Mutations in a nanobody against YoeB

The target is endoribonuclease YoeB: MNKVFTDIAWEDYLYWQTTDKKVLKKIHELIKDIERHGNEGLGKPEPLKYELEGLWSRRITPEHRLIYKFDDENIYILQCRGHYD

The starting nanobody, numbered sequentially along its chain: EVQLLESGGGEVQPGGSLRLSCAASGFTLSRYHMSWYRQAPGKQREWVSVIVPFGIINYAESVKGRFTISRDNAKNTLYLQMSSLRAEDTAVYYCARSNGFGLSLEPLSWGQGTLVTVKP

The two are predicted to dock like this:
């Protein structure tokens, strides 16, 4: 599947590439799991509510979330640093 | 550098319609989480609607079915089409860009606001 990043998500990705490669490795693991299992599996997938209904969250670490959606062709990554609460 | 300029506010009778515009400069509007908020006199600013990259649109329950958010990528402009307006819709309406995810915990870039008055 194609991986489509927002500008914010791409900045988050580059931040991890230079700051903590263990976090980046977890992000890669979660993206692969989304491809294989959709909205079930690793990182306690949860649907977002209210304003962000239609998006999903997976835990990267206790402090950071992967925010995404997907269709048959693409995984859309909207954020991968910080967390929504 | 990031600038948001709202327009299209004015006075309208109950049941009427208005179209608000928000011209964006300094960034590509379609790449960001873009919202409308409103603030009635003496009240806290409240969320109205959002358009998220990749086509997700959500509305506050109080406006669902009456308001429509949209954008024109060629003009880098966000719109709010308001119909079936009520007195309680009277407020200053703000265009906002999210600098991250979340509403109350994330920094937002705001426009100056445009006043909508629905006469009783």
């Amino acid at each position: 599947m194609n991986k489509v990043f927002t500008d914010i998500a791409w900045e988050d990705y580059l931040y991890w590439q230079t700051t903590d490669k263990k976090v980046l490795k977890k992000i890669h693991e979660l993206i692969k799991d989304i491809e294989r299992h959709g909205n079930e599996g690793l990182g306690k997938p949860e649907p977002l509510k209210y304003e962000l209904e239609g998006l999903w969250s997976r835990r990267i670490t206790p402090e950071h979330r992967l925010i995404y959606k997907f269709d048959d062709e693409n995984i859309y990554i909207l954020q991968c640093r910080g967390h929504y609460d | 550098e990031v600038q948001l300029l709202e327009s299209g506010g004015g006075e309208v009778q109950p049941g009427g319609s208005l179209r608000l515009s928000c011209a964006a400069s300094g960034f590509t509007l379609s790449r960001y989480h873009m919202s409308w908020y409103r603030q009635a006199p003496g009240k806290q600013r409240e969320w109205v609607s959002v358009i998220v990259p990749f086509g997700i649109i959500n509305y506050a329950e109080s406006v669902k079915g009456r308001f429509t958010i949209s954008r024109d990528n060629a003009k880098n402009t966000l719109y709010l089409q308001m119909s079936s307006l009520r007195a309680e819709d009277t407020a200053v309406y703000y265009c906002a860009r999210s600098n991250g995810f979340g509403l109350s915990l994330e920094p937002l870039s705001w426009g100056q606001g445009t006043l909508v008055t629905v006469k009783p």

All structures and effects on binding are computed rather than measured, with each outcome judged from a predicted interface.

Q: Binder Asn58 touches target Glu51 and hydrogen-bonds to the backbone of Glu51 and Glu53, while binder Phe101 grazes target Gln79. Would Asn58→Lys + Phe101→Gln be a step backward?

A: Yes, predicted binding worsens, and the starting design remains the parent. The variant cannot be placed reliably on YoeB. Lysine may be too long to reproduce asparagine's hydrogen bonds, though either mutation could be responsible.

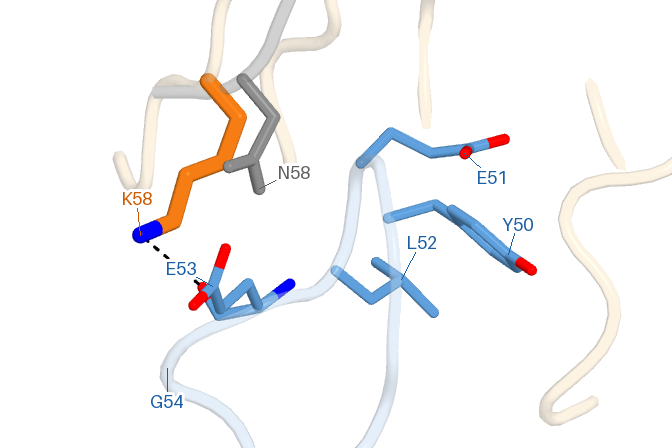
Asn58→Lys near target Glu51 and Glu53, with the old side chain gray, the new one orange and target residues blue. Throughout, dashed lines are the polar contacts of just the one model drawn; a bond that most other predictions lack is treated as absent in the text.

Q: Binder Tyr32 touches target Ile8, and binder Ile56 meets target Gly54, Leu55 and Lys69. Binder Phe54 lies against target Val4, Thr6, Tyr76 and Leu78, with a backbone hydrogen bond to Lys69. True or false: Tyr32→His + Phe54→Leu + Ile56→Asn binds less well than the parent.

A: True, it is predicted to bind less well. No dependable arrangement emerges. Smaller or more polar side chains probably cover these largely nonpolar patches less effectively.

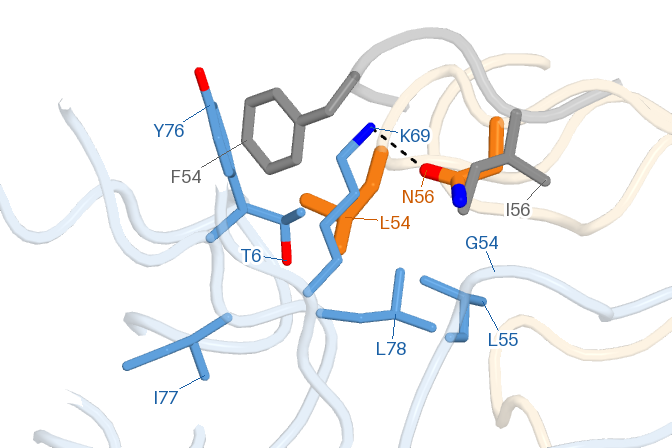
Phe54→Leu + Ile56→Asn near target Leu55, Lys69, Tyr76 and Leu78.

Q: Binder Pro53 in CDR2 touches target Thr6, and Gly100 in CDR3 brushes target Ile8 and Gln79. Would Pro53→Leu + Gly100→Ala be worth keeping?

A: Yes, modelled binding improves, and this becomes the parent. Leu53 still touches Thr6. Ala100 meets target Leu52 and forms a backbone hydrogen bond to Gln79, while binder Asn99 gains contact with Ile8. Alanine may steady the loop, but its contribution cannot be separated from leucine's.

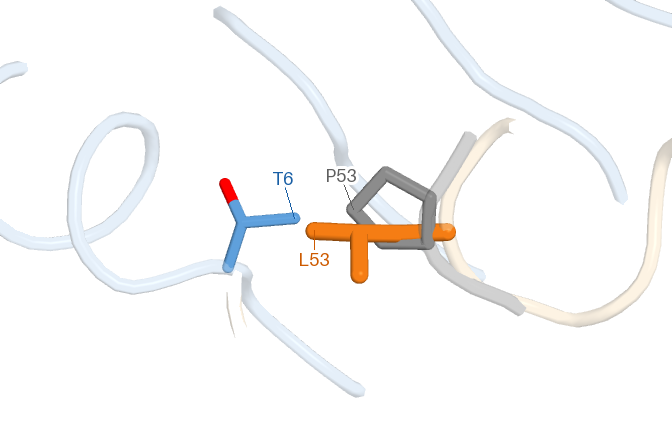
Pro53→Leu beside target Thr6.

Q: Binder Phe54 covers the patch around target Tyr76, binder Ala100 meets target Leu52 and Gln79, and binder Gly102 skims target Ile67, Gln79, Gly82 and His83. Does Phe54→Val + Ala100→Arg + Gly102→Glu give better affinity?

A: No, predicted affinity is poorer. Val54 touches target Lys69 and Leu78 but loses Val4, Thr6 and Tyr76. Arg100 shifts to target Ile8, and Glu102 grazes target Tyr84. New contacts from binder Val52 and Leu105 to target Leu52 apparently cannot offset the losses.

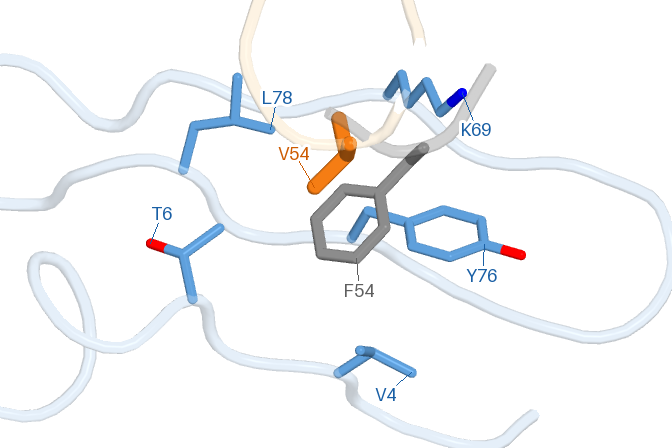
Phe54→Val among target Val4, Thr6, Tyr76 and Leu78.

Q: Binder Ile56, in CDR2, rests against target Gly54, Leu55 and Lys69. Would Ile56→His be a step backward?

A: Yes, computed binding worsens sharply. The complex becomes too uncertain to assign contacts. This lone mutation suggests that a polar ring is a poor substitute for an aliphatic side chain here.

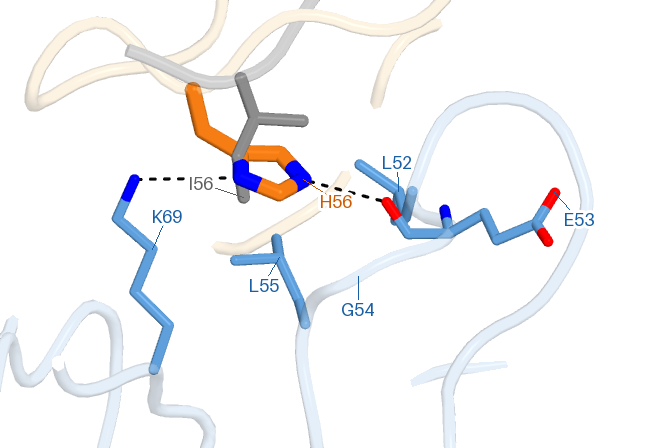
Ile56→His near target Gly54, Leu55 and Lys69.

Q: Binder Phe54 spans target Val4, Thr6, Tyr76 and Leu78, while binder Gly102 hardly reaches YoeB. True or false: Phe54→His + Gly102→Ala falls short of the parent.

A: True, predicted binding is far weaker, with no trustworthy placement. Histidine retains a ring but adds polarity, which may suit this patch poorly. Losing glycine's flexibility could also matter.

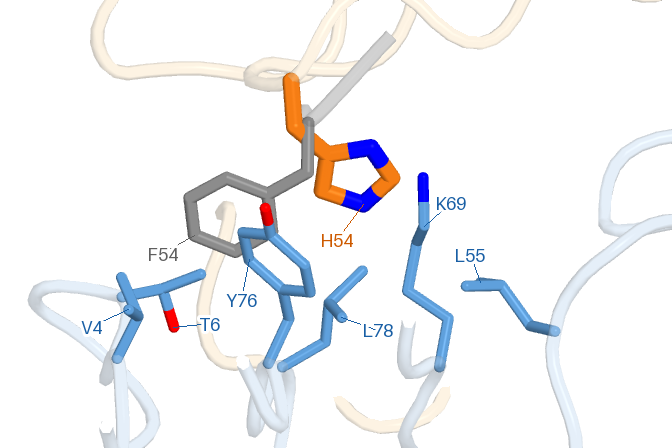
Phe54→His, overlaid on the parent's pose, near target Val4, Tyr76 and Leu78.

Q: Binder Leu103, in CDR3, touches target Leu48, and binder Phe54 occupies the same patch as before. If Phe54→Leu + Leu103→Thr were adopted, would it be worth keeping?

A: No, modelled binding declines steeply. Thr103 still touches Leu48, but Leu54 holds only target Tyr76 and Leu78, losing Val4, Thr6 and the hydrogen bond to Lys69. Phenylalanine's broad face seems hard to replace, although it does not change alone.

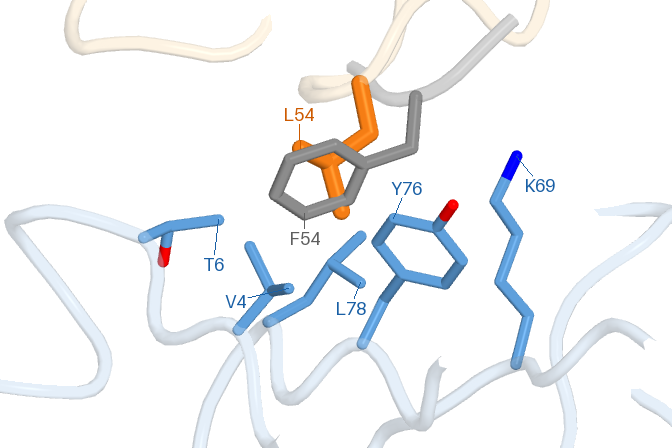
Phe54→Leu among target Val4, Thr6, Tyr76 and Leu78.

Q: Binder Ile56 contacts target Gly54, Leu55 and Lys69, while binder Phe101 skims target Gln79 and His83 through Asp85. Does Ile56→Tyr + Phe101→Leu improve affinity?

A: No, expected affinity is much poorer, and the binder's position is uncertain. Tyrosine may be too bulky at 56, consistent with histidine's result, though Leu101 could contribute.

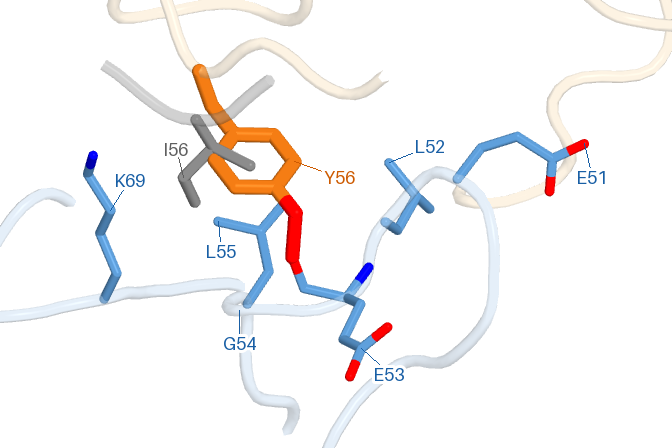
Ile56→Tyr near target Gly54, Leu55 and Lys69.

Q: Binder Leu103 makes a hydrophobic contact with target Leu48. Would Leu103→Ser be a step backward?

A: No, it is a predicted step forward and becomes the parent. Ser103 leaves Leu48 and only brushes target His83, Tyr84 and Asp85. These contacts do not explain the gain.

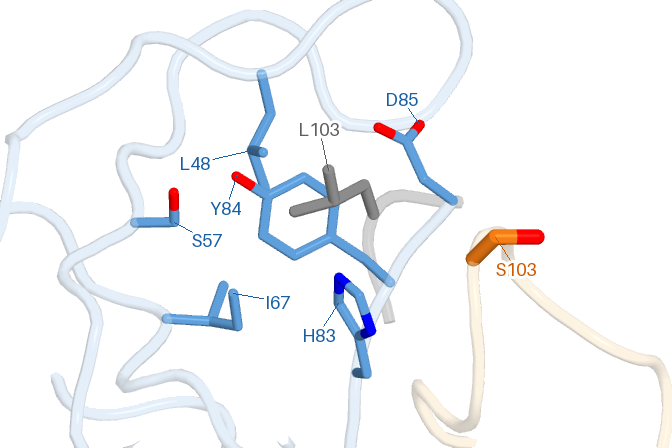
Leu103→Ser with target Leu48, His83, Tyr84 and Asp85.

Q: Binder Ile56 sits against target Leu55 and its neighbors, binder Asn58 bonds to the target backbone at Glu51 and Glu53, and binder Ser103 grazes YoeB's C-terminus. True or false: Ile56→Leu + Asn58→Leu + Ser103→Arg weakens binding.

A: True, computed binding is far weaker, and no reliable complex emerges. Leucine cannot make Asn58's side-chain hydrogen bonds, a plausible cause that this triple mutation does not isolate.

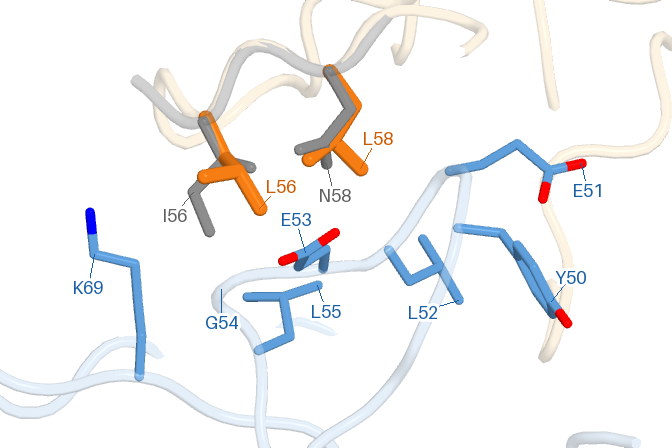
Asn58→Leu + Ile56→Leu, overlaid on the parent's pose, near target Glu51, Glu53 and Leu55.

Q: Binder Phe101 has only glancing contact with target Gln79. Would Phe101→Asp be worth adopting?

A: No, predicted binding declines. Asp101 grazes the same residue, so the contacts offer no explanation. A negative charge may be unwelcome near YoeB's acidic C-terminal residue.

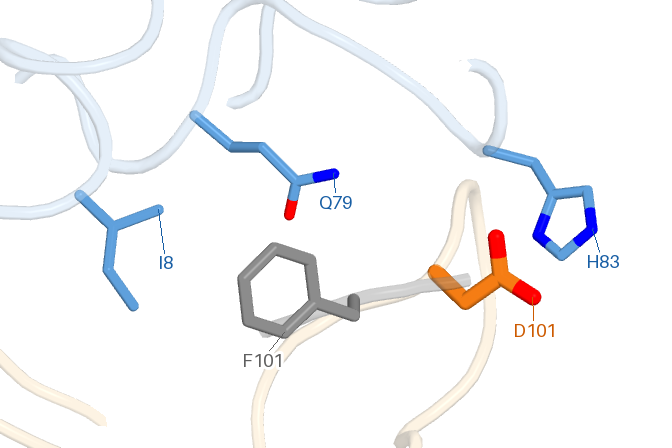
Phe101→Asp near target Ile8, Gln79 and His83.

Q: Binder Leu53 touches target Thr6, and binder Ser103 skims target His83 through Asp85. Does Leu53→Pro + Ser103→Arg give better affinity than the parent has?

A: No, modelled affinity is far poorer. Yet Pro53 keeps the Thr6 contact, and Arg103 touches Asp85 and forms a salt bridge with target Glu46. Proline may constrain CDR2 unfavorably, or arginine may cost more to immobilize than its salt bridge repays.

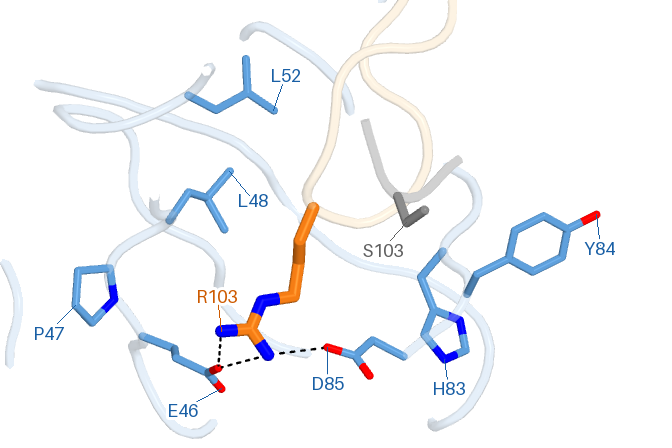
Ser103→Arg with target Glu46, Leu48 and Asp85.

Q: Binder Leu105, in CDR3, lies against target Glu51 and Leu52. Would Leu105→Ile set the binder back?

A: Yes, predicted binding worsens. Ile105 retains both partners, so the cause may be subtler: branching closer to the backbone could alter the fit.

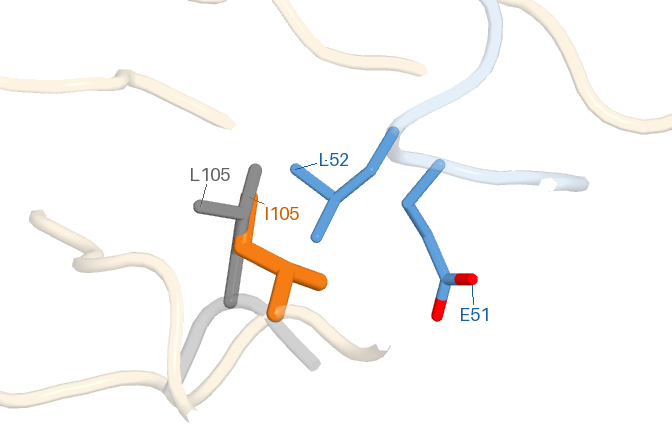
Leu105→Ile beside target Glu51 and Leu52.

Q: Binder Ile56 meets target Gly54, Leu55 and Lys69. In this parent, binder Ala100 only grazes target Gln79, and binder Ser103 brushes YoeB's C-terminus. True or false: Ile56→Leu + Ala100→Ile + Ser103→Leu binds less well.

A: False; it is predicted to bind better and becomes the parent. Leu56 keeps Gly54 and Leu55, and Leu103 regains target Leu48. Ile100 presses against target Leu52 and Gln79, with a backbone hydrogen bond to the latter. Filling space at 100 is a plausible reason, though no mutation earns sole credit.

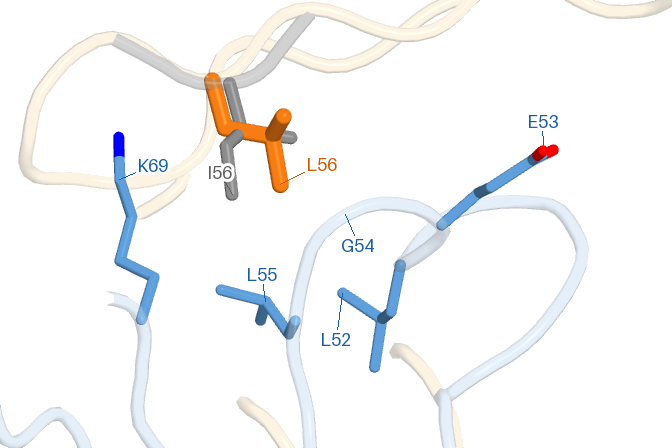
Ile56→Leu near target Gly54, Leu55 and Lys69.

Q: Binder Phe101 now lightly touches target His83. Would Phe101→Tyr be worth keeping?

A: Not especially; computed binding barely changes, and the parent stays. Tyr101 makes fuller contact with His83, but this apparently adds little.

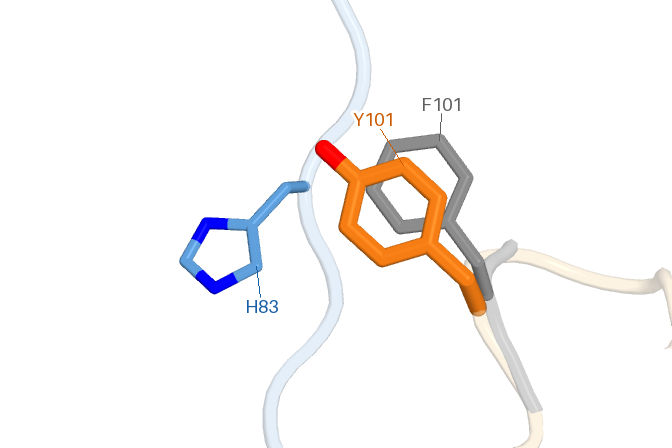
Phe101→Tyr beside target His83.

Q: Binder Val52, in CDR2, just reaches target Glu51, Leu52, Leu55 and Leu78. Does Val52→Leu give better affinity?

A: No, predicted affinity is about equal, so the parent is retained. The new leucine rests against target Leu52 and Leu55, and binder Leu56 gains target Lys69. There seems to be room for the larger residue, but little reward.

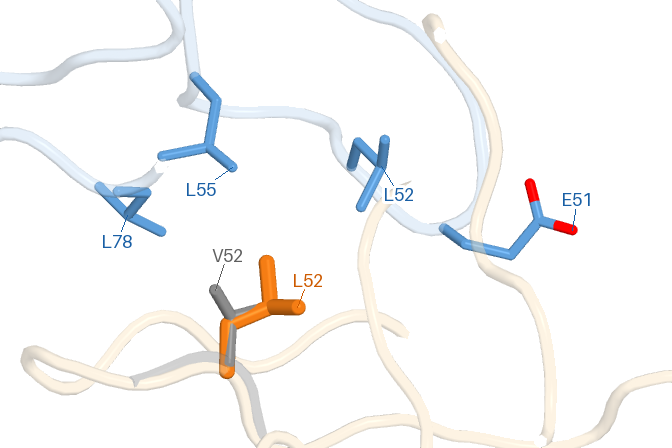
Binder Val52→Leu among target Glu51, Leu52, Leu55 and Leu78.

The best design overall carries Pro53→Leu + Ile56→Leu + Gly100→Ile: EVQLLESGGGEVQPGGSLRLSCAASGFTLSRYHMSWYRQAPGKQREWVSVIVLFGLINYAESVKGRFTISRDNAKNTLYLQMSSLRAEDTAVYYCARSNIFGLSLEPLSWGQGTLVTVKP

It is predicted to bind far better than the start, with moderate confidence in its interface.

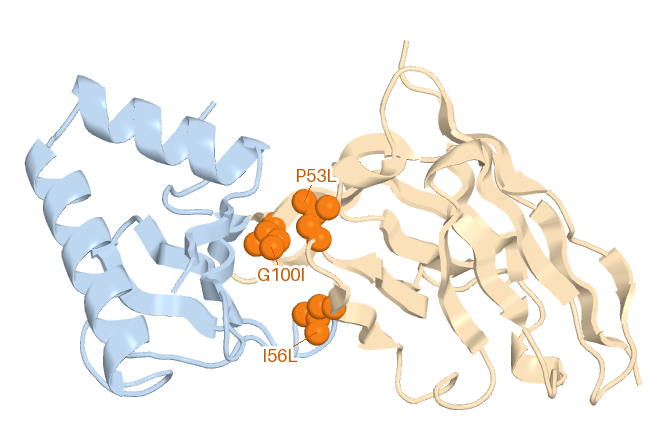
The final complex, with YoeB pale blue, the binder pale orange and side chains that differ from the start as orange spheres.

Against YoeB, the predictions favor well-fitted hydrophobic side chains flanked by polar contacts. In CDR2, that means Phe54 across target Val4, Thr6, Tyr76 and Leu78, Leu53 beside target Thr6, an aliphatic residue at 56 against target Gly54 and Leu55, and Asn58 bonding to the target backbone. Binder Arg31 pairs with target Asp7, while framework Trp47 and Val50 meet target Glu51.

In CDR3, they favor Ile100 and Leu105 against target Leu52, and an aromatic residue at 101. Position 103 is less settled, since serine and leucine each appear in an improved variant. The clearest substitutions to avoid are histidine at 56, aspartate at 101 and isoleucine at 105. Replacing Phe54 or Asn58, or introducing tyrosine at 56 or arginine at 100 or 103, also looks unfavorable, though that evidence comes only from combined mutations.